The starting design was an antibody Fv modelled against a Fur family peroxide stress response transcriptional regulator from Geovibrionaceae. It sat with loops from both VH and VL gathered around a short loop and its flanking helices near the target's N-terminus.

Target sequence: MYNVEHILRSHGLRATAQRLLICGEILDAGHIDIDTLYTRLKKKIISLSLATVYKNIHSLMEAGIVSELNVEGKKTLYELNIHQHIHHICDNCGKIEDLHIETEDVREKIASLSGRNIIGCKITVYGKCSDCA

Starting design: VH: EVQLVQSGAEVKKPGASVKVSCKASGYTFRAAFMHWVRQAPGQGLEWIGGIAPAMGEAKYRRKFQGRVTMTADTSTSTVYMELSSLRSEDTAVYYCTRIDEDSRDKGLDYWGQGTLVTVSS VL: DVQVTQSPSSLSASVGDRVTITCRSSQSLLDRDGDNNLSWYLHKPGKAPQLLIYGASNRASGVPDRFSGSGSGTDFTLTISSLQPEDFATYYCLQDFTIPYTFGQGTKVEIK

The predicted pose of the binder on its target:
């Protein structure tokens, strides 16, 4: 498993077994909706409730470890923020692609120019994907 | 009635290995971490490592890395700790103990009775 | 690694005394959920340790009201309001926020 425990602790969260499993399943999927995630988690812990999954996702989102990805007409997807990357959304077919481009320079520039403590950023770009270009 | 029952005392020679078992009952085995803590004579409590039975993943204190292996057998609800290359300073009482992951807000709430491991030539 | 230091290392007290033990962490144990990852244990020779307090201030099931915990972040206190004969033991604090989990060195409470 990718070092999910380190990610949790470095973001100030207790690394519980439930959180390790949730993060692990999200990481393995890349992007995953809540219903699919819950189904996978119950295979390992049958007693796990959907309410508990939502509560943990909320904590993970507040800590900046998990984010929602909302695309009109699609179920809400969840992903881990373990690498800074850019989402490319095709303005023709709606395809969601991860562009593996480092964004720390952008965060640092914004922090410098604004004089604020910027703890993170998300960048979404739009344009035709390679199949629609 | 959560219970953690450990295997009996062991006497070993330096360089040998020891494997201590901890059988859990009274709770959902996969829902909690199992940890190992020891106390050498005249010393305080020392955390050795822990295992998440649901994932089979273990983490160890650095000083034990390479000498300790923790495993879980979910079919028997049993956790094992094996310590190799034993030295006299490994003489201690070894405890298994759990953290209840379902409630998320408990400390080490149940403990095994302890297993004395004596390392002597 | 997170260092956890108890004070005092030992104390002598009589039945009925109020006892206070402190635990200081080298890093904050307060997580983003607002929980303090600090617990207190009682340990007698020949017996397994017993959880007294979790989350800095929550009394474990079956633990008498005379035991209370307080503090947040780096400074924590265990208080025994009126010491009983069964309370003469060694007390430990534990941080379980960061691996490796670390116990304090212990505080031995002895009969005066």
């Amino acid at each position: 498993m990718y070092n999910v425990e380190h990610i949790l602790r470095s973001h100030g969260l207790r690394a519980t077994a439930q959180r390790l499993l949730i993060c692990g399943e999200i990481l393995d999927a890349g992007h995953i909706d809540i219903d699919t995630l819950y189904t996978r988690l119950k295979k390992k812990i049958i007693s796990l409730s959907l309410a508990t999954v939502y509560k943990n996702i909320h904590s993970l989102m507040e800590a900046g470890i998990v984010s929602e990805l909302n695309v009109e007409g699609k179920k809400t997807l969840y992903e881990l923020n373990i690498h800074q990357h850019i989402h490319h959304i095709c303005d023709n077919c709606g395809k969601i692609e991860d562009l593996h481009i480092e964004t720390e320079d952008v965060r640092e520039k914004i922090a410098s120019l604004s004089g604020r403590n910027i703890i993170g950023c998300k960048i979404t770009v739009y344009g035709k994907c390679s199949d629609c270009a | 009635e959560v219970q953690l029952v450990q295997s009996g005392a062991e006497v070993k020679k330096p360089g040998a290995s020891v494997k201590v078992s901890c059988k859990a009952s009274g709770y959902t085995f996969r829902a909690a971490f199992m940890h190992w803590v020891r106390q050498a004579p005249g010393q305080g409590l020392e955390w050795i490592g822990g295992i998440a039975p649901a994932m089979g993943e273990a983490k160890y204190r650095r000083k034990f890395q390479g000498r300790v292996t923790m495993t879980a057998d979910t079919s028997t609800s049993t956790v094992y700790m094996e310590l190799s290359s034993l030295r006299s300073e490994d003489t201690a009482v070894y405890y298994c103990t759990r953290i209840d992951e379902d409630s998320r807000d408990k400390g080490l709430d149940y403990w095994g009775q302890g297993t004395l491991v004596t390392v002597s030539s | 690694d997170v260092q956890v230091t108890q004070s005092p290392s030992s104390l002598s007290a009589s039945v009925g005394d109020r006892v206070t033990i402190t635990c200081r962490s080298s890093q904050s144990l307060l997580d983003r959920d607002g929980d303090n990852n600090l617990s207190w244990y009682l340990h007698k020779p020949g017996k397994a340790p017993q959880l007294l307090i979790y989350g800095a201030s929550n009394r474990a099931s079956g633990v008498p009201d005379r035991f209370s915990g307080s503090g947040s972040g780096t400074d924590f206190t265990l208080t025994i309001s009126s010491l009983q004969p069964e309370d003469f033991a060694t007390y430990y604090c534990l941080q379980d926020f960061t691996i490796p989990y670390t116990f304090g060195q212990g505080t031995k409470v002895e009969i005066k």

All structures and binding outcomes here were predicted by computation, and none was measured. Residues are numbered sequentially along each chain, with binder residues marked VH or VL.

On the VH side, F33 lay against target T16, A17 and L20, VH M55 against target L20 and L21, and VH E101 against target T16 and A17. VH K59 touched target E5, while VH R104 sat near the like charges of target R19 and K55. The VL side was more polar. VL D96 and N37 both engaged target R14, VL D33 made a salt bridge with target R19 and a hydrogen bond to target S59, and the backbone of VL R32 bonded to that of target G12. VL F97 and I99 rested on target G12 and R9, respectively.

Step 1 was VL F97L, in CDR-L3, where the phenylalanine lay against target G12. The variant ranked lower than the start, which remained the working design. It could not be placed reliably on the target, so its contacts were unknown. Glycine leaves the backbone exposed, and a flat ring may cover such a surface better than a branched leucine.

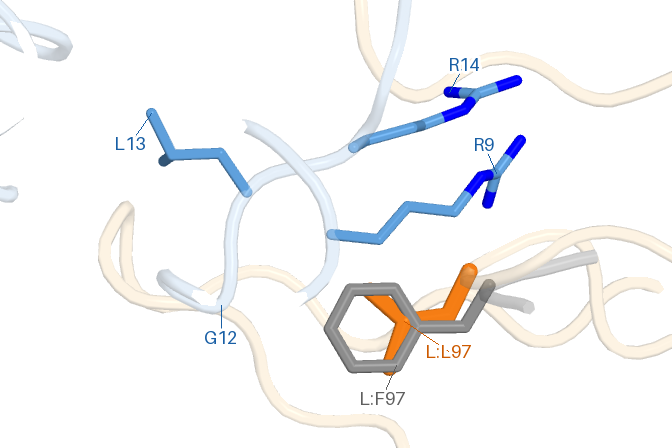
VL F97L beside target R9, G12, L13 and R14, with the old side chain in gray, the new one in orange and target residues in blue. Here and below, any dashes link polar atoms that lie close in one sampled model; the discussion ignores those that don't recur across predictions.

Step 2, VL D96I, changed the neighbouring aspartate, which held target R14 through a salt bridge and a backbone hydrogen bond. This was a predicted loss, and the edit was dropped. No dependable pose emerged, but isoleucine cannot pair with a charge and probably made a poor neighbour for the arginine.

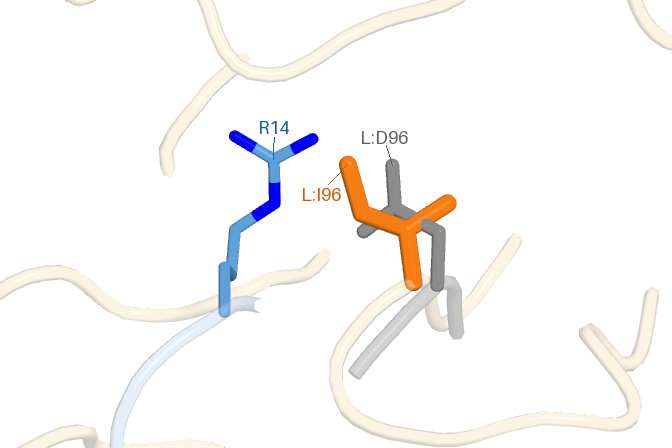
VL D96I shown with target R14.

Step 3 returned to the ring over target G12 with VL F97Y. The result was a poorer predicted binder than the working design, and its placement was uncertain. Tyrosine keeps the ring and adds only a hydroxyl, so aromatic character alone was not enough. Together with the leucine result, this suggested a site sensitive to both shape and polarity.

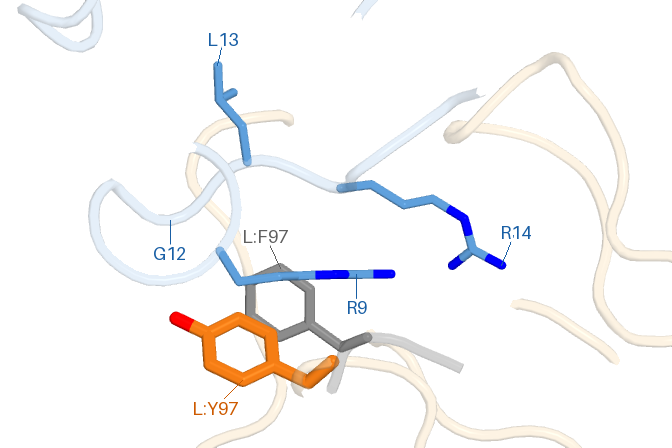
VL F97Y near target G12 and R14.

In step 4, VH M55I replaced the CDR-H2 methionine that lay across target L20 and L21, two leucines on a helix. The ranking hardly moved, and methionine stayed. Without a trustworthy pose, the most that could be inferred was that another nonpolar side chain of similar size was tolerated.

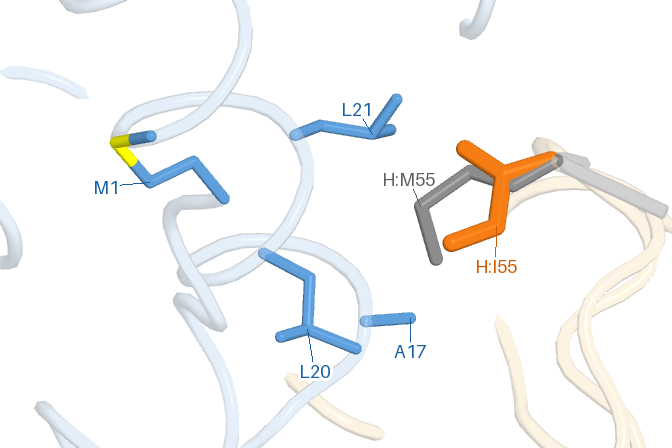
VH M55I with target M1, A17, L20 and L21.

Step 5 tried VH M55R at the same contact with the two target leucines. It was neither a predicted gain nor a loss, and was not carried forward. The arginine touched target L21 but brought its positive charge close to target K44. Its long aliphatic stem may have stood in for part of the methionine.

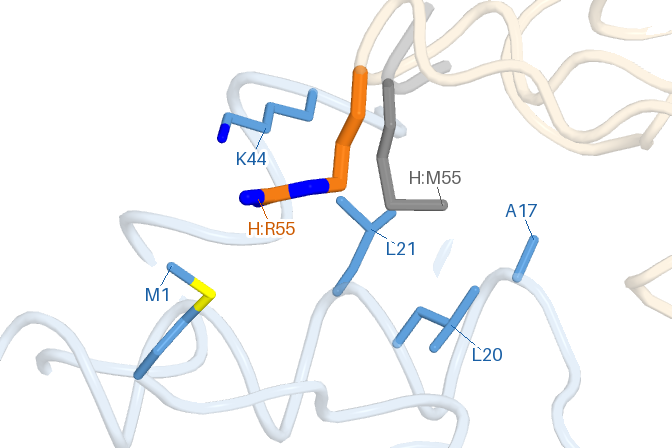
VH M55R with target L20, L21 and K44.

Step 6 was VH E101S, in CDR-H3, where the glutamate rested against target T16 and A17. The edit was expected to hurt, so glutamate was retained. The variant's binding position was unresolved. Serine gives up both reach and negative charge near an arginine-bearing stretch of the target, and either could have mattered.

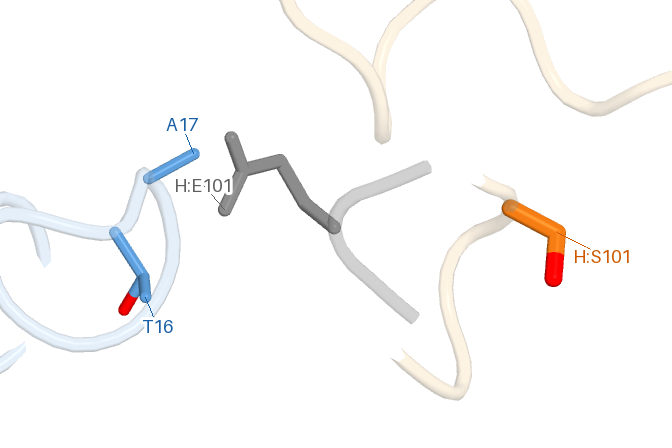
VH E101S, laid onto the earlier design's pose, with target T16 and A17.

Step 7, VH F33Y, added a hydroxyl to the CDR-H1 ring that contacted target T16, A17 and L20. The variant ranked about level with the working design, which was still the start. The tyrosine only grazed target A17, and the contacts did not explain why this thinner fit carried no evident cost.

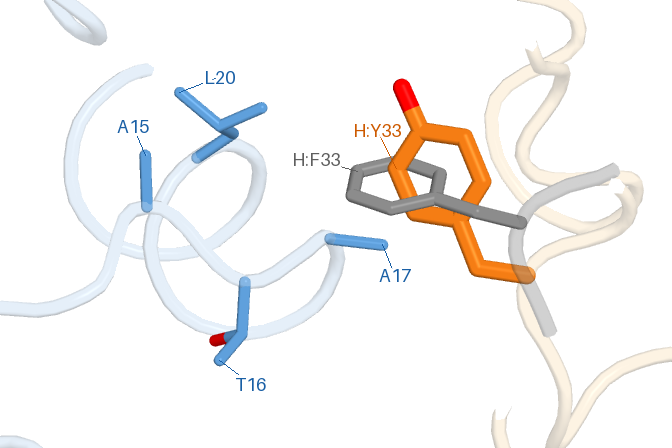
VH F33Y among target A15, T16, A17 and L20.

Step 8 was VL I99F, at the CDR-L3 position that leaned on target R9. This variant was a far better predicted binder and became the working design. The phenylalanine lay against target E5, a helical turn away from R9. Elsewhere, VH F33 lost contact with target T16, VH E101 lost target A17, and VL N37 no longer hydrogen-bonded to target R14. The broader ring probably fitted the helix surface better, including the nonpolar stem of the glutamate, and may have shifted the seating of the whole Fv.

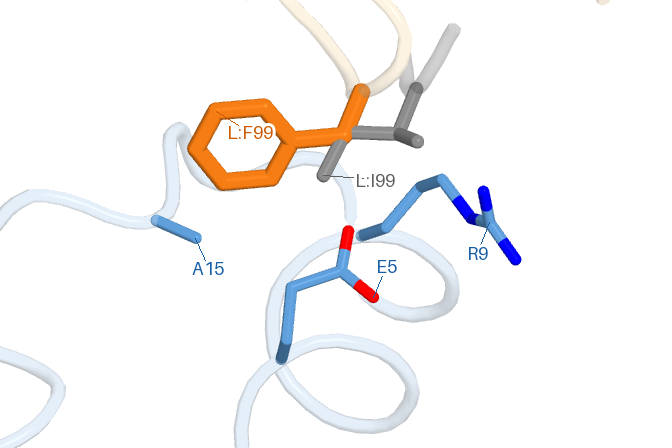
VL I99F with target E5, R9 and A15.

Step 9 moved to the other chain with VH I99V, shortening a CDR-H3 isoleucine that only brushed target R14. It ranked lower than the working design and was set aside. Valine brushed the same arginine, but VH E101 lost its salt bridge to target R14 and its contact with target T16, and VH D102 lost a hydrogen bond to target Q18. The isoleucine's likely role was to brace the loop so that these acidic residues met their partners.

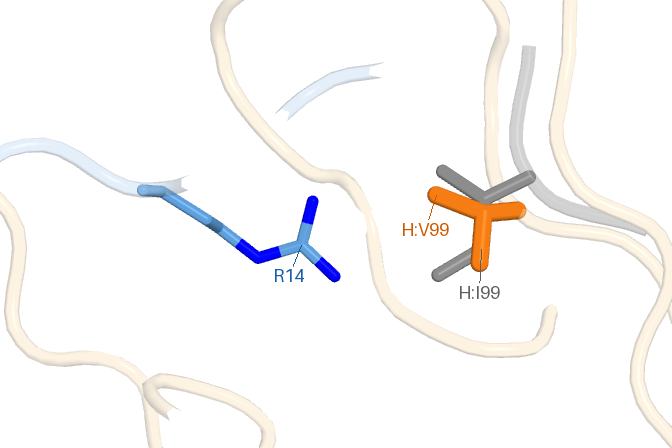
VH I99V next to target R14.

Step 10 was VH R30T, in CDR-H1. The arginine had hydrogen-bonded to the backbone of target K43 and K44 and lain along K44. The edit brought a predicted gain and joined VL I99F in the working design. Threonine kept a hydrogen bond to the backbone of target K44. It plausibly helped by preserving that bond while removing a long, flexible, positive side chain from beside a run of lysines.

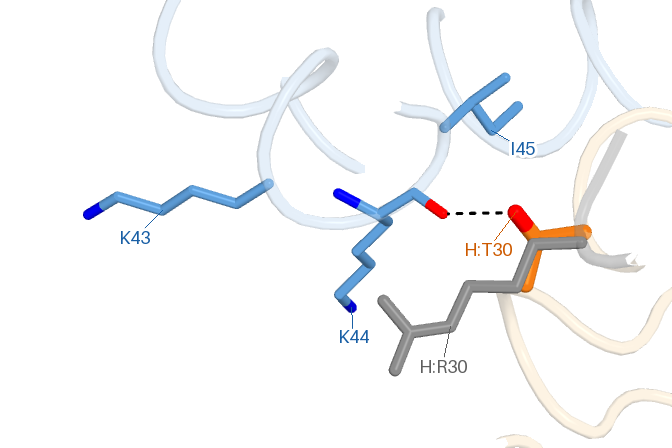
VH R30T alongside target K43, K44 and I45.

Step 11, VH M55N, revisited the methionine that still covered target L20 and L21. The variant was a poorer predicted binder, and the working design stood. Asparagine scarcely reached target L20. VH F33 regained target T16, while VL R32 lost a hydrogen bond to the backbone of target E62. Isoleucine and arginine had been tolerated here, although in the starting design, so the position seemed to need more hydrocarbon surface than a short amide supplies.

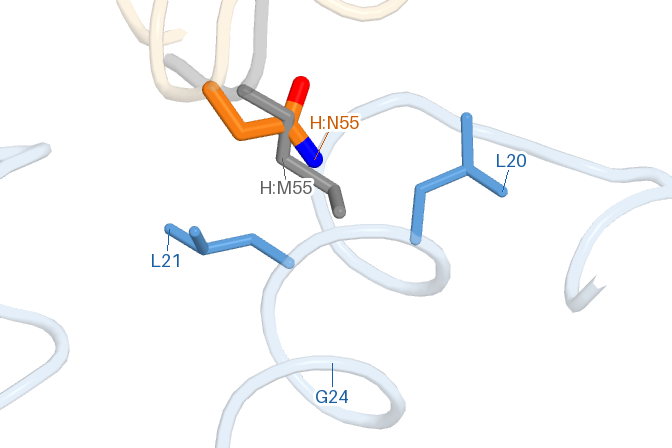
VH M55N with target L20, L21 and G24.

Step 12 was VL N37G, in CDR-L1, where the asparagine by now made only glancing contact with target R14. A large predicted loss followed, and asparagine was kept. The variant had no reliable pose, and so light a contact did not account for the size of the effect. Glycine may have loosened the loop that presented VL R32 and D33 to the target.

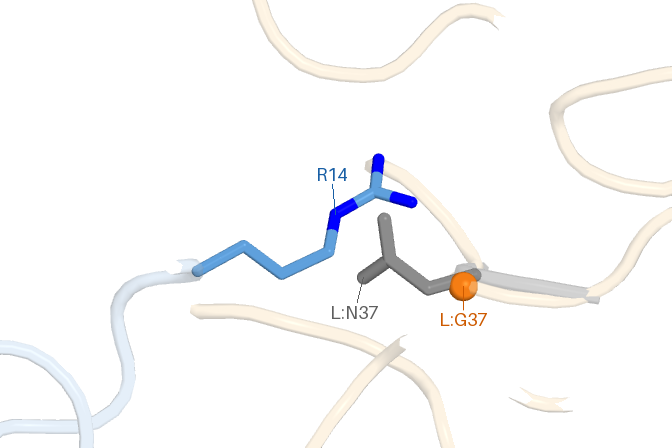
VL N37G beside target R14.

In step 13, VH A52I enlarged a CDR-H2 alanine that only just reached target L20. The edit was expected to help and was taken into the working design. Isoleucine settled against both target A17 and L20, while VH F33 gave up its contact with that leucine. VH E101 gained contact with target Q18, VL R32 with target L13, and VL D96 recovered its salt bridge to target R14. The larger nonpolar side chain probably filled a gap over the helix, with small adjustments spreading across the interface.

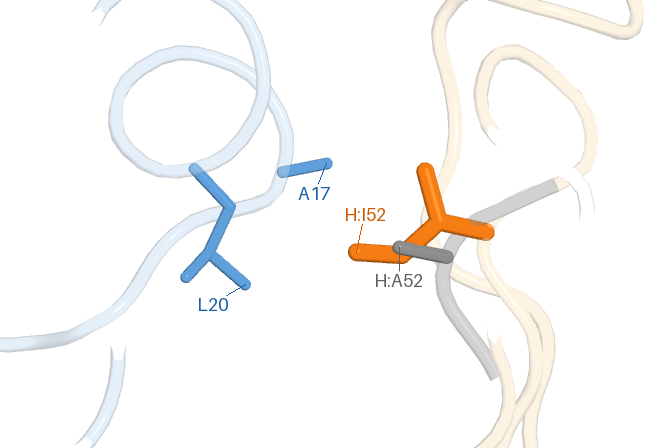
VH A52I with target A17 and L20.

Step 14, VL F99M, exchanged the ring lying on target E5 for a flexible nonpolar chain. The variant ranked about the same, so phenylalanine stayed. Methionine also lay against target E5, although the salt bridge from VL D96 to target R14 was lost. Since isoleucine had done much less well here in the start, nonpolar reach seemed more important than aromaticity.

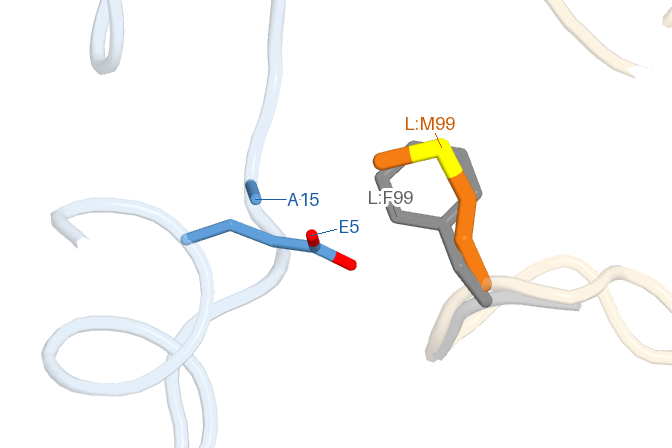
VL F99M near target E5 and A15.

The best design overall was the one from step 13, carrying VH R30T/A52I and VL I99F. It ranked far higher than the start, and its interface was predicted with confidence.

Final design: VH: EVQLVQSGAEVKKPGASVKVSCKASGYTFTAAFMHWVRQAPGQGLEWIGGIIPAMGEAKYRRKFQGRVTMTADTSTSTVYMELSSLRSEDTAVYYCTRIDEDSRDKGLDYWGQGTLVTVSS VL: DVQVTQSPSSLSASVGDRVTITCRSSQSLLDRDGDNNLSWYLHKPGKAPQLLIYGASNRASGVPDRFSGSGSGTDFTLTISSLQPEDFATYYCLQDFTFPYTFGQGTKVEIK

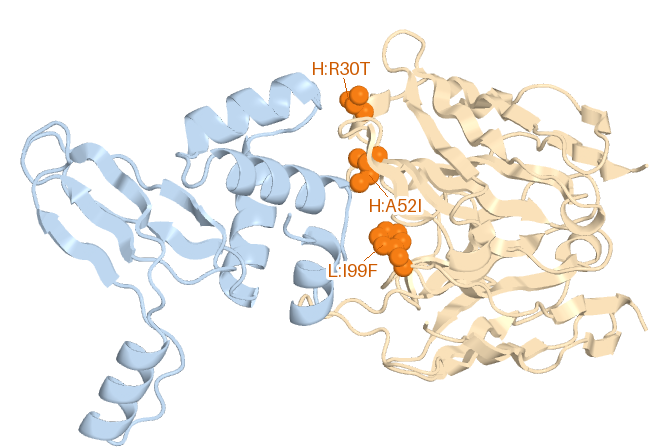
The whole final complex, with the target in pale blue, the binder in pale orange and the side chains that differ from the start as orange spheres.

Against this target, the predictions favored a polar centre with nonpolar side chains on either flank. At the centre, acidic VL D96 and VH E101 paired with target R14, and phenylalanine at VL 97 covered target G12 and R14. On one flank, the largest predicted gain came from phenylalanine at VL 99 reaching target E5, and methionine served about as well. On the other, the target patch of A17, L20 and L21 suited isoleucine at VH 52 and ample hydrocarbon at VH 55. Beside target K44, a short, neutral hydrogen-bonding residue at VH 30 was preferred to arginine. Salt bridges from VL D33 to target R19 and from VH K59 to target E5 also featured in the final model, though no edit tested them.

The predictions disfavored replacing the acids with isoleucine at VL 96 or serine at VH 101, using leucine or tyrosine at VL 97, and placing a short polar residue at VH 55. They also argued against trimming VH I99 or VL N37, which made little contact with the target but may have held the binding loops in shape.